# Side chains at the interface of a minibinder and a phage protein

The target is a phage protein with this sequence: MKKKFTEDQAREIGEKLGIKWDKFDVDQFRRGMDVELEHGSRDALTNVTEDDPLVTGKIALAHLNEFPDYYDRLEKMEKEAEEFWGIEELKIK

The starting minibinder has this sequence: SDEEVERILALFREFFKGKGEVDEDFVARLSPKDRAKLVAYGREFERLVDRISKERGLTPFQTEALRAFMAHKVRRFVVALRVRANS

Predicted complex (target, then binder):
């Protein structure tokens, strides 16, 4: 996945959201923000955030509050599905 | 193969362990516009599952695994809608 947020950008957003970095680090959060761009302007049907970094960060934080390693788990699951079914077959038109 | 599908299902079970529920109270309160988006999104996944299942001749077991993967994407979208509503 192409990197869209820098570590400094993610740190700034996370601190605005009150993240203390005691359960997950800035890079886990930064990777999560990149993932959650799928709910931005990339796809009009799923566009929730309008690419707003604060809203994007809030979504990533919500998932990390479920599991502090959420994006590691998601990446593993999606890699397995991608290898089995192919990435193009899993995309909505 | 059935072995690869079973491995994928094991990953889904681990991913949802102790978590993974959809916020049904929030879904019930969706605006008509957001509800239409969620329905359209789910319908597109159903079409994709059906198409892949037919084109590749998936067994019912393999189709269930694909459907479970798509349900995960729907859950992620519901979380995104909830965050926006609370922002």
């Amino acid at each position: 996945m192409k990197k869209k947020f820098t570590e400094d950008q993610a740190r700034e957003i996370g601190e605005k959201l009150g993240i203390k970095w005691d359960k997950f680090d800035v890079d886990q959060f930064r990777r999560g923000m990149d993932v959650e761009l799928e709910h931005g302007s990339r796809d009009a049907l799923t566009n929730v955030t309008e690419d707003d970094p604060l809203v994007t960060g809030k979504i990533a934080l919500a998932h990390l509050n479920e599991f502090p390693d959420y994006y590691d788990r998601l990446e593993k699951m999606e890699k397995e599905a991608e290898e089995f079914w192919g990435i193009e077959e899993l995309k909505i038109k | 193969s059935d072995e690869e599908v079973e491995r994928i299902l094991a990953l889904f079970r681990e991913f949802f362990k102790g978590k993974g529920e959809v916020d049904e109270d929030f879904v019930a309160r969706l605006s008509p516009k957001d509800r239409a988006k969620l329905v359209a999104y789910g319908r597109e996944f159903e079409r994709l599952v059906d198409r892949i299942s037919k084109e590749r001749g998936l067994t019912p077991f393999q189709t269930e695994a694909l459907r479970a993967f798509m349900a995960h994407k729907v859950r992620r979208f519901v979380v995104a809608l909830r965050v926006r509503a609370n922002s």

All structures here are computed, so every effect on binding is a prediction rather than a measurement.

## Helices 4 and 1

What do H72F and R84K do in binder helix 4, where H72 rests on target M77 and R84 on target V48? The pair is predicted to be tolerated, with no clear change, and the starting design remains the running best. F72 reaches target L74 as well as M77, and K84 stays on V48. Losses elsewhere, including binder R51's salt bridge to target E89, may offset the added packing.

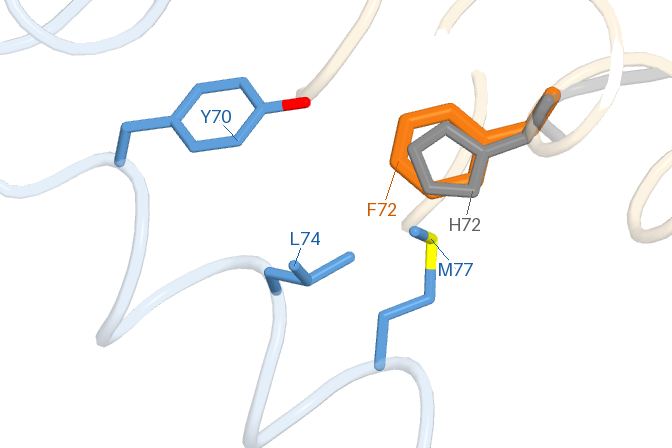
H72F beside target Y70, L74 and M77, with the old side chain gray, the new one orange and target residues blue. In every panel, a dashed line is a polar contact in that particular model; some don't hold up in repeat predictions, and the text doesn't count them.

How does a mutant with Y41M and R76L fare? Y41, in helix 3, touches target T46 and I92. R76, in helix 4, forms salt bridges with target E36 and E38, hydrogen-bonds to Y70 and lies against L74. The predicted effect is negative. The mutant cannot be placed reliably on the target, so its contacts are unknown, though leucine could not supply arginine's polar bonds.

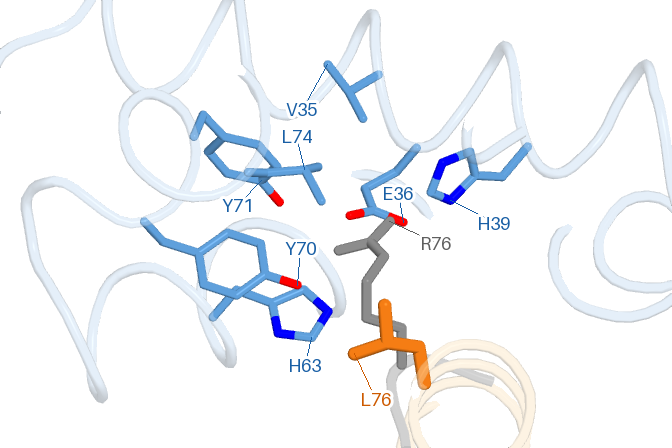
R76L among target residues including E36, H39, Y70 and L74.

What follows from E4K, a charge reversal in helix 1 where the glutamate touches target F84? It is predicted to improve binding, and this mutant becomes the running best. K4 keeps the F84 contact and forms salt bridges with target E80 and E83. A positive side chain probably suits this acidic stretch better than a negative one.

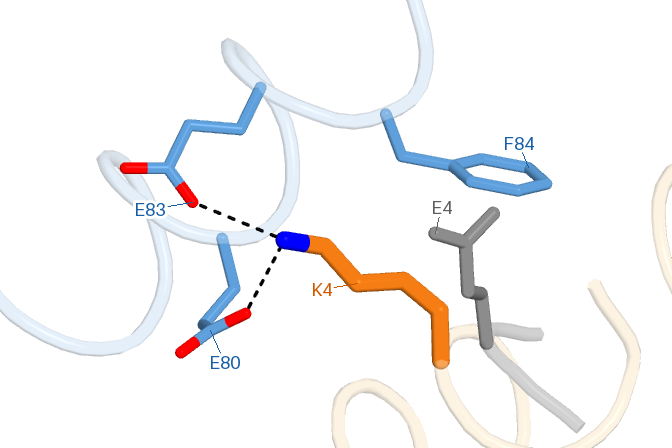
E4K beside target E80, E83 and F84.

What happens with R76L and F77A in helix 4? R76 bonds to target E36, E38 and Y70, while F77 covers target T46 and V48. The pair is predicted to be severely damaging. L76 only grazes target H39, H63 and Y70, and A77 meets target L45. Losing charge pairing and aromatic bulk side by side is the likely cause, though their shares cannot be separated.

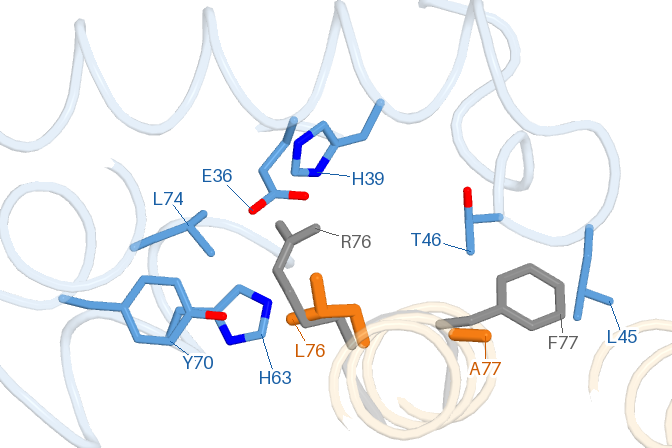
R76L and F77A with target residues including E36, H39, L45, T46 and Y70.

How does binding respond to K4E with M70L? K4 pairs with target E80 and E83, and M70, in helix 4, touches target L90. This mutant is predicted to weaken binding. L70 still touches L90, but E4 retains only target F84, and binder R7 loses its salt bridge to E80. Given the result for E4K alone, the returning negative charge probably explains much of the decline.

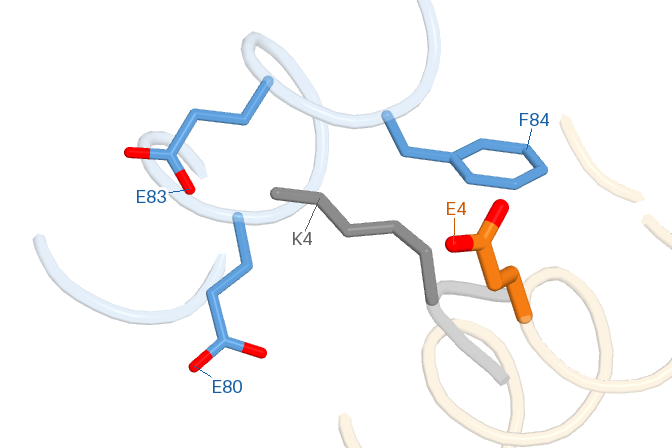
K4E beside target E80, E83 and F84.

What if R76E and F77V replace the arginine paired with target E36 and E38 and the ring lying on target T46 and V48? The predicted effect is strongly negative. E76 sits near the like charge of target E78, and V77 keeps T46 but misses V48. Repulsion in place of attraction plausibly compounds the loss of packing.

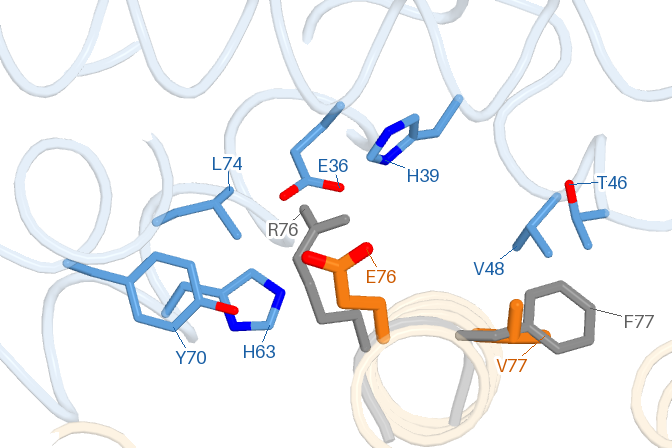
R76E and F77V with target residues including E36, T46, V48 and Y70.

What comes of combining E14R in helix 1 with R84W in helix 4? E14 makes a backbone hydrogen bond with target R73, and R84 leans on target V48. Together they are predicted to impair binding. W84 spreads over target V48, T49 and V55, but R14 finds no lasting partner. An arginine may be unwelcome near R73, or the bulky tryptophan may disturb the fit.

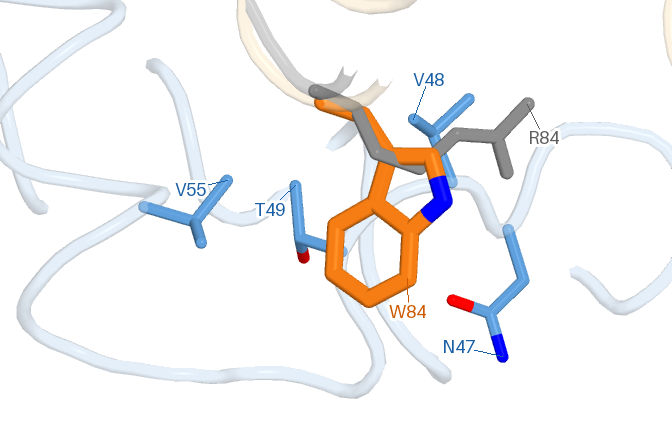
R84W beside target N47, V48, T49 and V55.

How do F12L and R84K behave together, given that F12 in helix 1 contacts target M77 and R84 contacts target V48? They are predicted to boost binding, and both join E4K in the running best. Each new residue keeps the same partner, while binder K19 gains a hydrogen bond to the backbone of target E66. These small shifts do not clearly explain the gain, and neither substitution is tested alone.

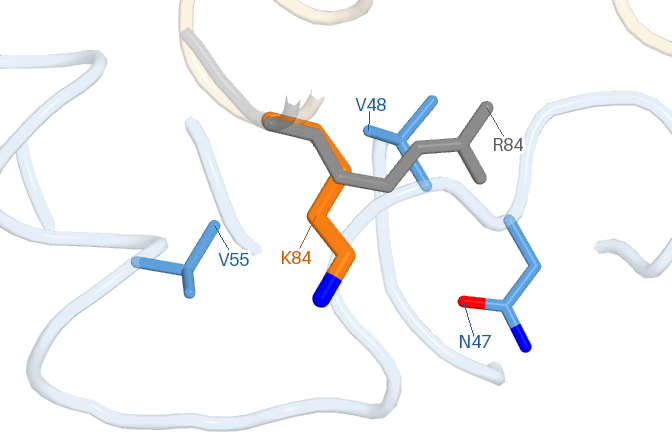
R84K beside target N47, V48 and V55.

## Helix 3, the loop at position 19 and the neighboring helices

What is the effect of L48F with R76Q? L48, in helix 3, lies against target E89 and L90, while R76 bridges to target E36 and E38. The mutant is predicted to diminish binding sharply. F48 contacts target I87 and L90, but Q76 merely brushes its surroundings. Glutamine is shorter than arginine and uncharged, which suggests that polarity alone is not enough at this site.

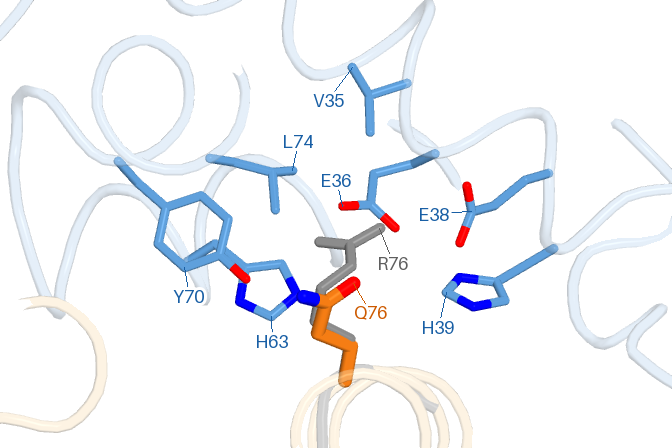
R76Q among target residues including E36, E38, H39 and Y70.

What do K19R in the loop and R56L in helix 3 bring? K19 touches target F67 and bonds to the backbone of E66. R56 rests on target W85 and bonds to the backbones of F84 and W85. The combination is predicted to be damaging. R19 gains a salt bridge with E66, but L56 scarcely reaches W85 and binder K4 loses its salt bridges. Those losses may outweigh the gain in the loop.

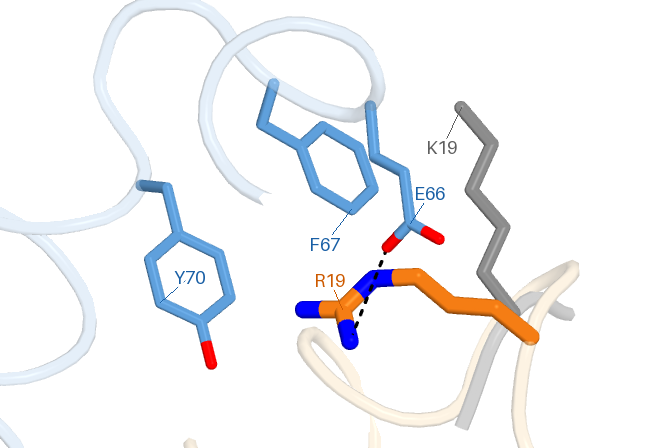
K19R beside target E66, F67 and Y70.

How does helix 3 take F45A and R56K, where F45 touches target I92 and R56 bonds to the target backbone at F84 and W85? The predicted effect is positive, and both substitutions enter the running best. A45 has little contact with I92, and K56 stays against W85 without the hydrogen bonds. Binder L48 moves onto I92, E44 meets target L45, and K37 bonds to the backbone of target A44. The helix may settle more favorably, though neither substitution can take sole credit.

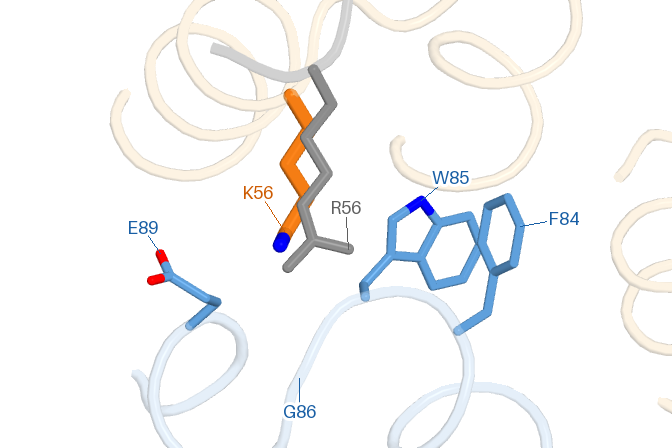
R56K beside target F84, W85, G86 and E89.

What results from R76N and K84L in helix 4? R76 bonds to target E36, E38 and Y70, and K84 lies on target V48 and V55. This pair is predicted to weaken binding greatly. L84 keeps both valine contacts, while N76 touches target H63 and still hydrogen-bonds to Y70. The missing salt bridges are therefore the likeliest cause.

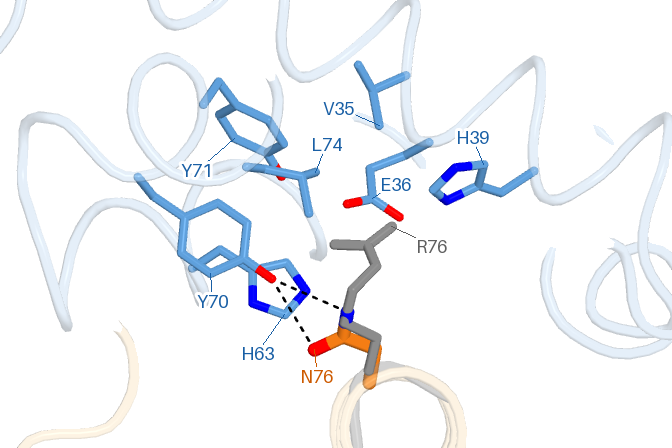
R76N among target residues including E36, H63, Y70 and L74.

Where do K19L and Y41A lead, with K19 now touching target E66 and Y41 covering target T46 and I92? They are predicted to impair binding. L19 extends its contacts to target F67 and Y70, whereas A41 only skims target L45. The extra loop packing probably cannot make up for the lost tyrosine ring.

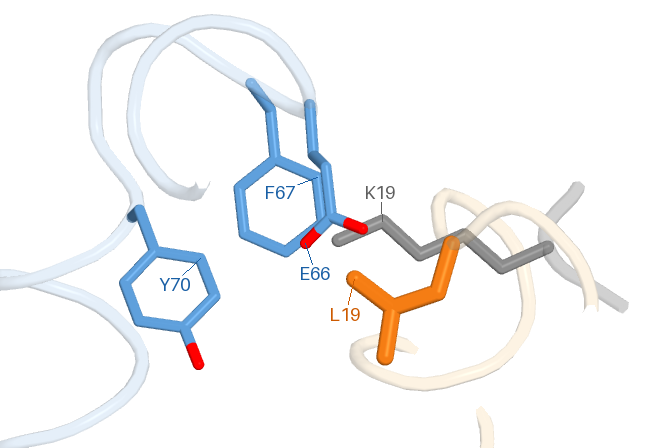
K19L beside target E66, F67 and Y70.

## The target-facing sides of helices 1, 3 and 4

What changes with F15I and M70V? F15, in helix 1, sits against target Y70, R73 and L74, and M70, in helix 4, against target L90 and I92. Here the predicted effect is negative. I15 holds no consistent contact, and V70 hardly reaches I92. Both remain hydrophobic, but these shorter, branched side chains seem unable to span the distance to the target.

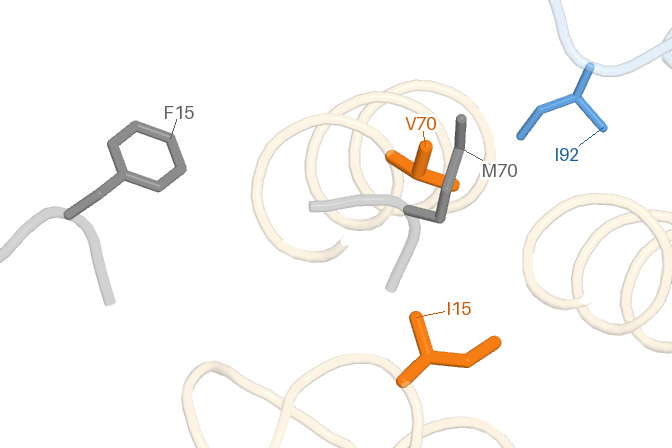
F15I and M70V with target I92, the old binder laid onto the new pose.

What about V79I and V83I, which enlarge the helix 4 residues touching target H63 and target K58 and I59, respectively? The predicted effect is neutral, so the running best keeps its valines. I79 stays on H63, and I83 adds target A62 to its contacts. There appears to be room for the extra carbons but little reward for them.

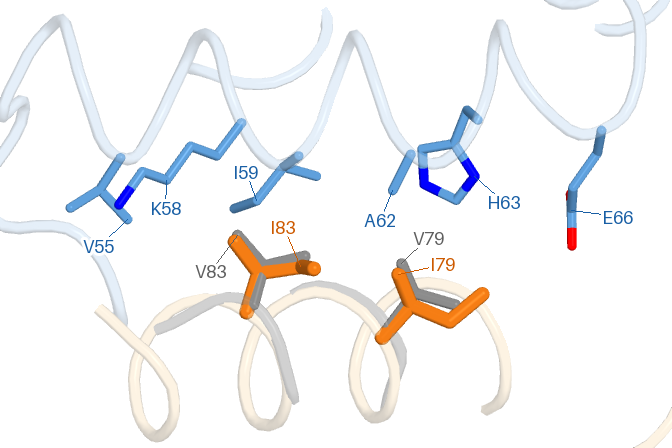
V83I and V79I with target residues including K58, I59, A62 and H63.

How do K37R and L48E fare in helix 3? K37 hydrogen-bonds to the target backbone at A44 and N47, and L48 touches target I92. The substitutions are predicted to diminish binding. R37 bonds to the backbones of target L45 and N47, while E48 touches target L90 and K91 and bonds to the latter's backbone. Binder I8, however, loses target A81 and F84, so the new arrangement may come at the expense of helix 1.

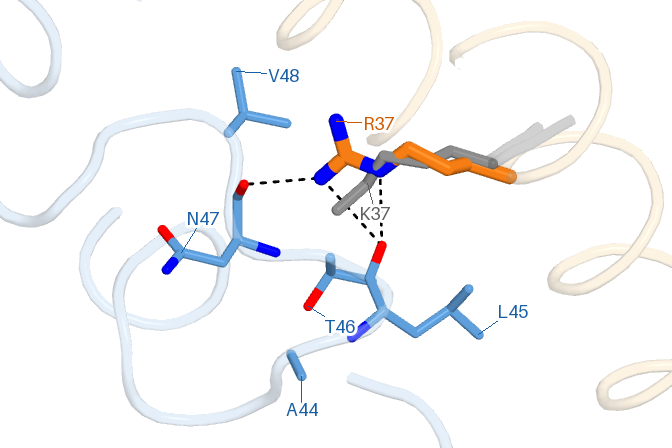
K37R beside target A44, L45, T46, N47 and V48.

What happens with I8K and Y41T, when I8 in helix 1 nestles among target E80, A81, F84 and W85, and Y41 lies on target T46 and I92? The mutant is predicted to be highly damaging. K8 makes only a glancing contact with E80, T41 loses its firm packing, and binder K4 loses target E83 and F84. Unlike position 4, position 8 faces a largely nonpolar patch that probably suits lysine poorly, and the missing ring at 41 may add to the cost.

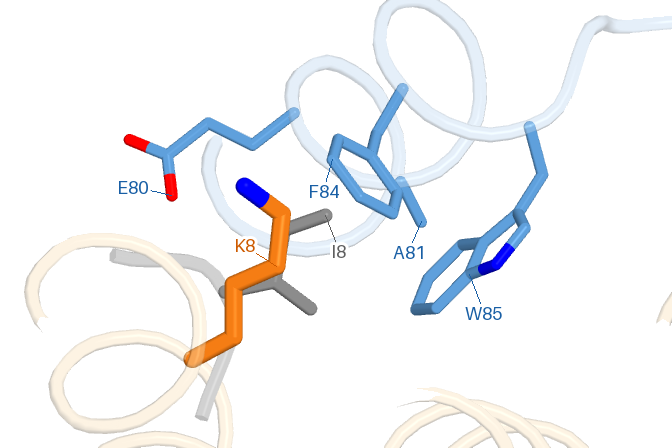
I8K beside target E80, A81, F84 and W85.

## The whole interface

The best design overall carries E4K, F12L, F45A, R56K and R84K, and is predicted to bind far better than the start.

Its sequence is: SDEKVERILALLREFFKGKGEVDEDFVARLSPKDRAKLVAYGREAERLVDRISKEKGLTPFQTEALRAFMAHKVRRFVVALRVKANS

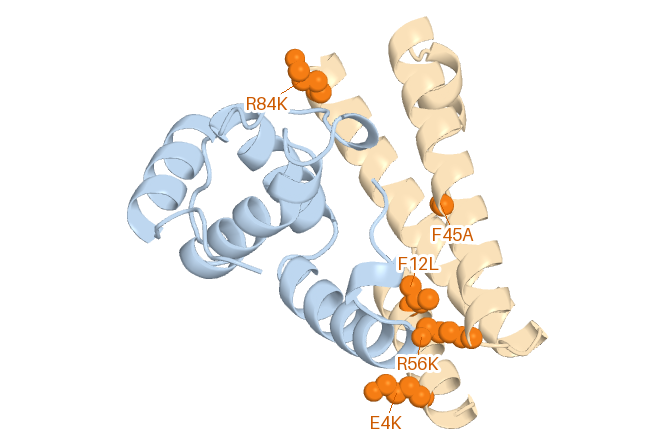
The final complex, with the target pale blue, the binder pale orange and side chains that differ from the start as orange spheres.

The predictions favor positive charge where the binder meets the target's glutamates. Lysine at binder position 4, facing target E80 and E83, has the most direct support. Arginine is favored at 76, where it reaches target E36, E38 and Y70. Every mutant replacing it fares worse, usually by a wide margin, although each also carries another substitution.

They also favor well-fitted hydrophobic and aromatic side chains: binder I8 against target F84 and W85, F15 against target Y70 and L74, Y41 against target T46 and I92, M70 against target L90 and I92, and F77 against target T46 and V48. These preferences are inferred from paired substitutions. Bulk is not needed everywhere, since binder position 12 accepts leucine, 45 accepts alanine, and valine suffices at 79 and 83. Lysines serve at 56 and 84, lying along target W85 and V48 respectively.

The predictions argue against acidic residues at binder positions 4 and 76, neutral replacements at 76, a lysine in the nonpolar site at 8, and smaller side chains in place of the rings at 15, 41 and 77. They favor keeping the existing salt bridges and packing over adding contacts in one place while losing them in another.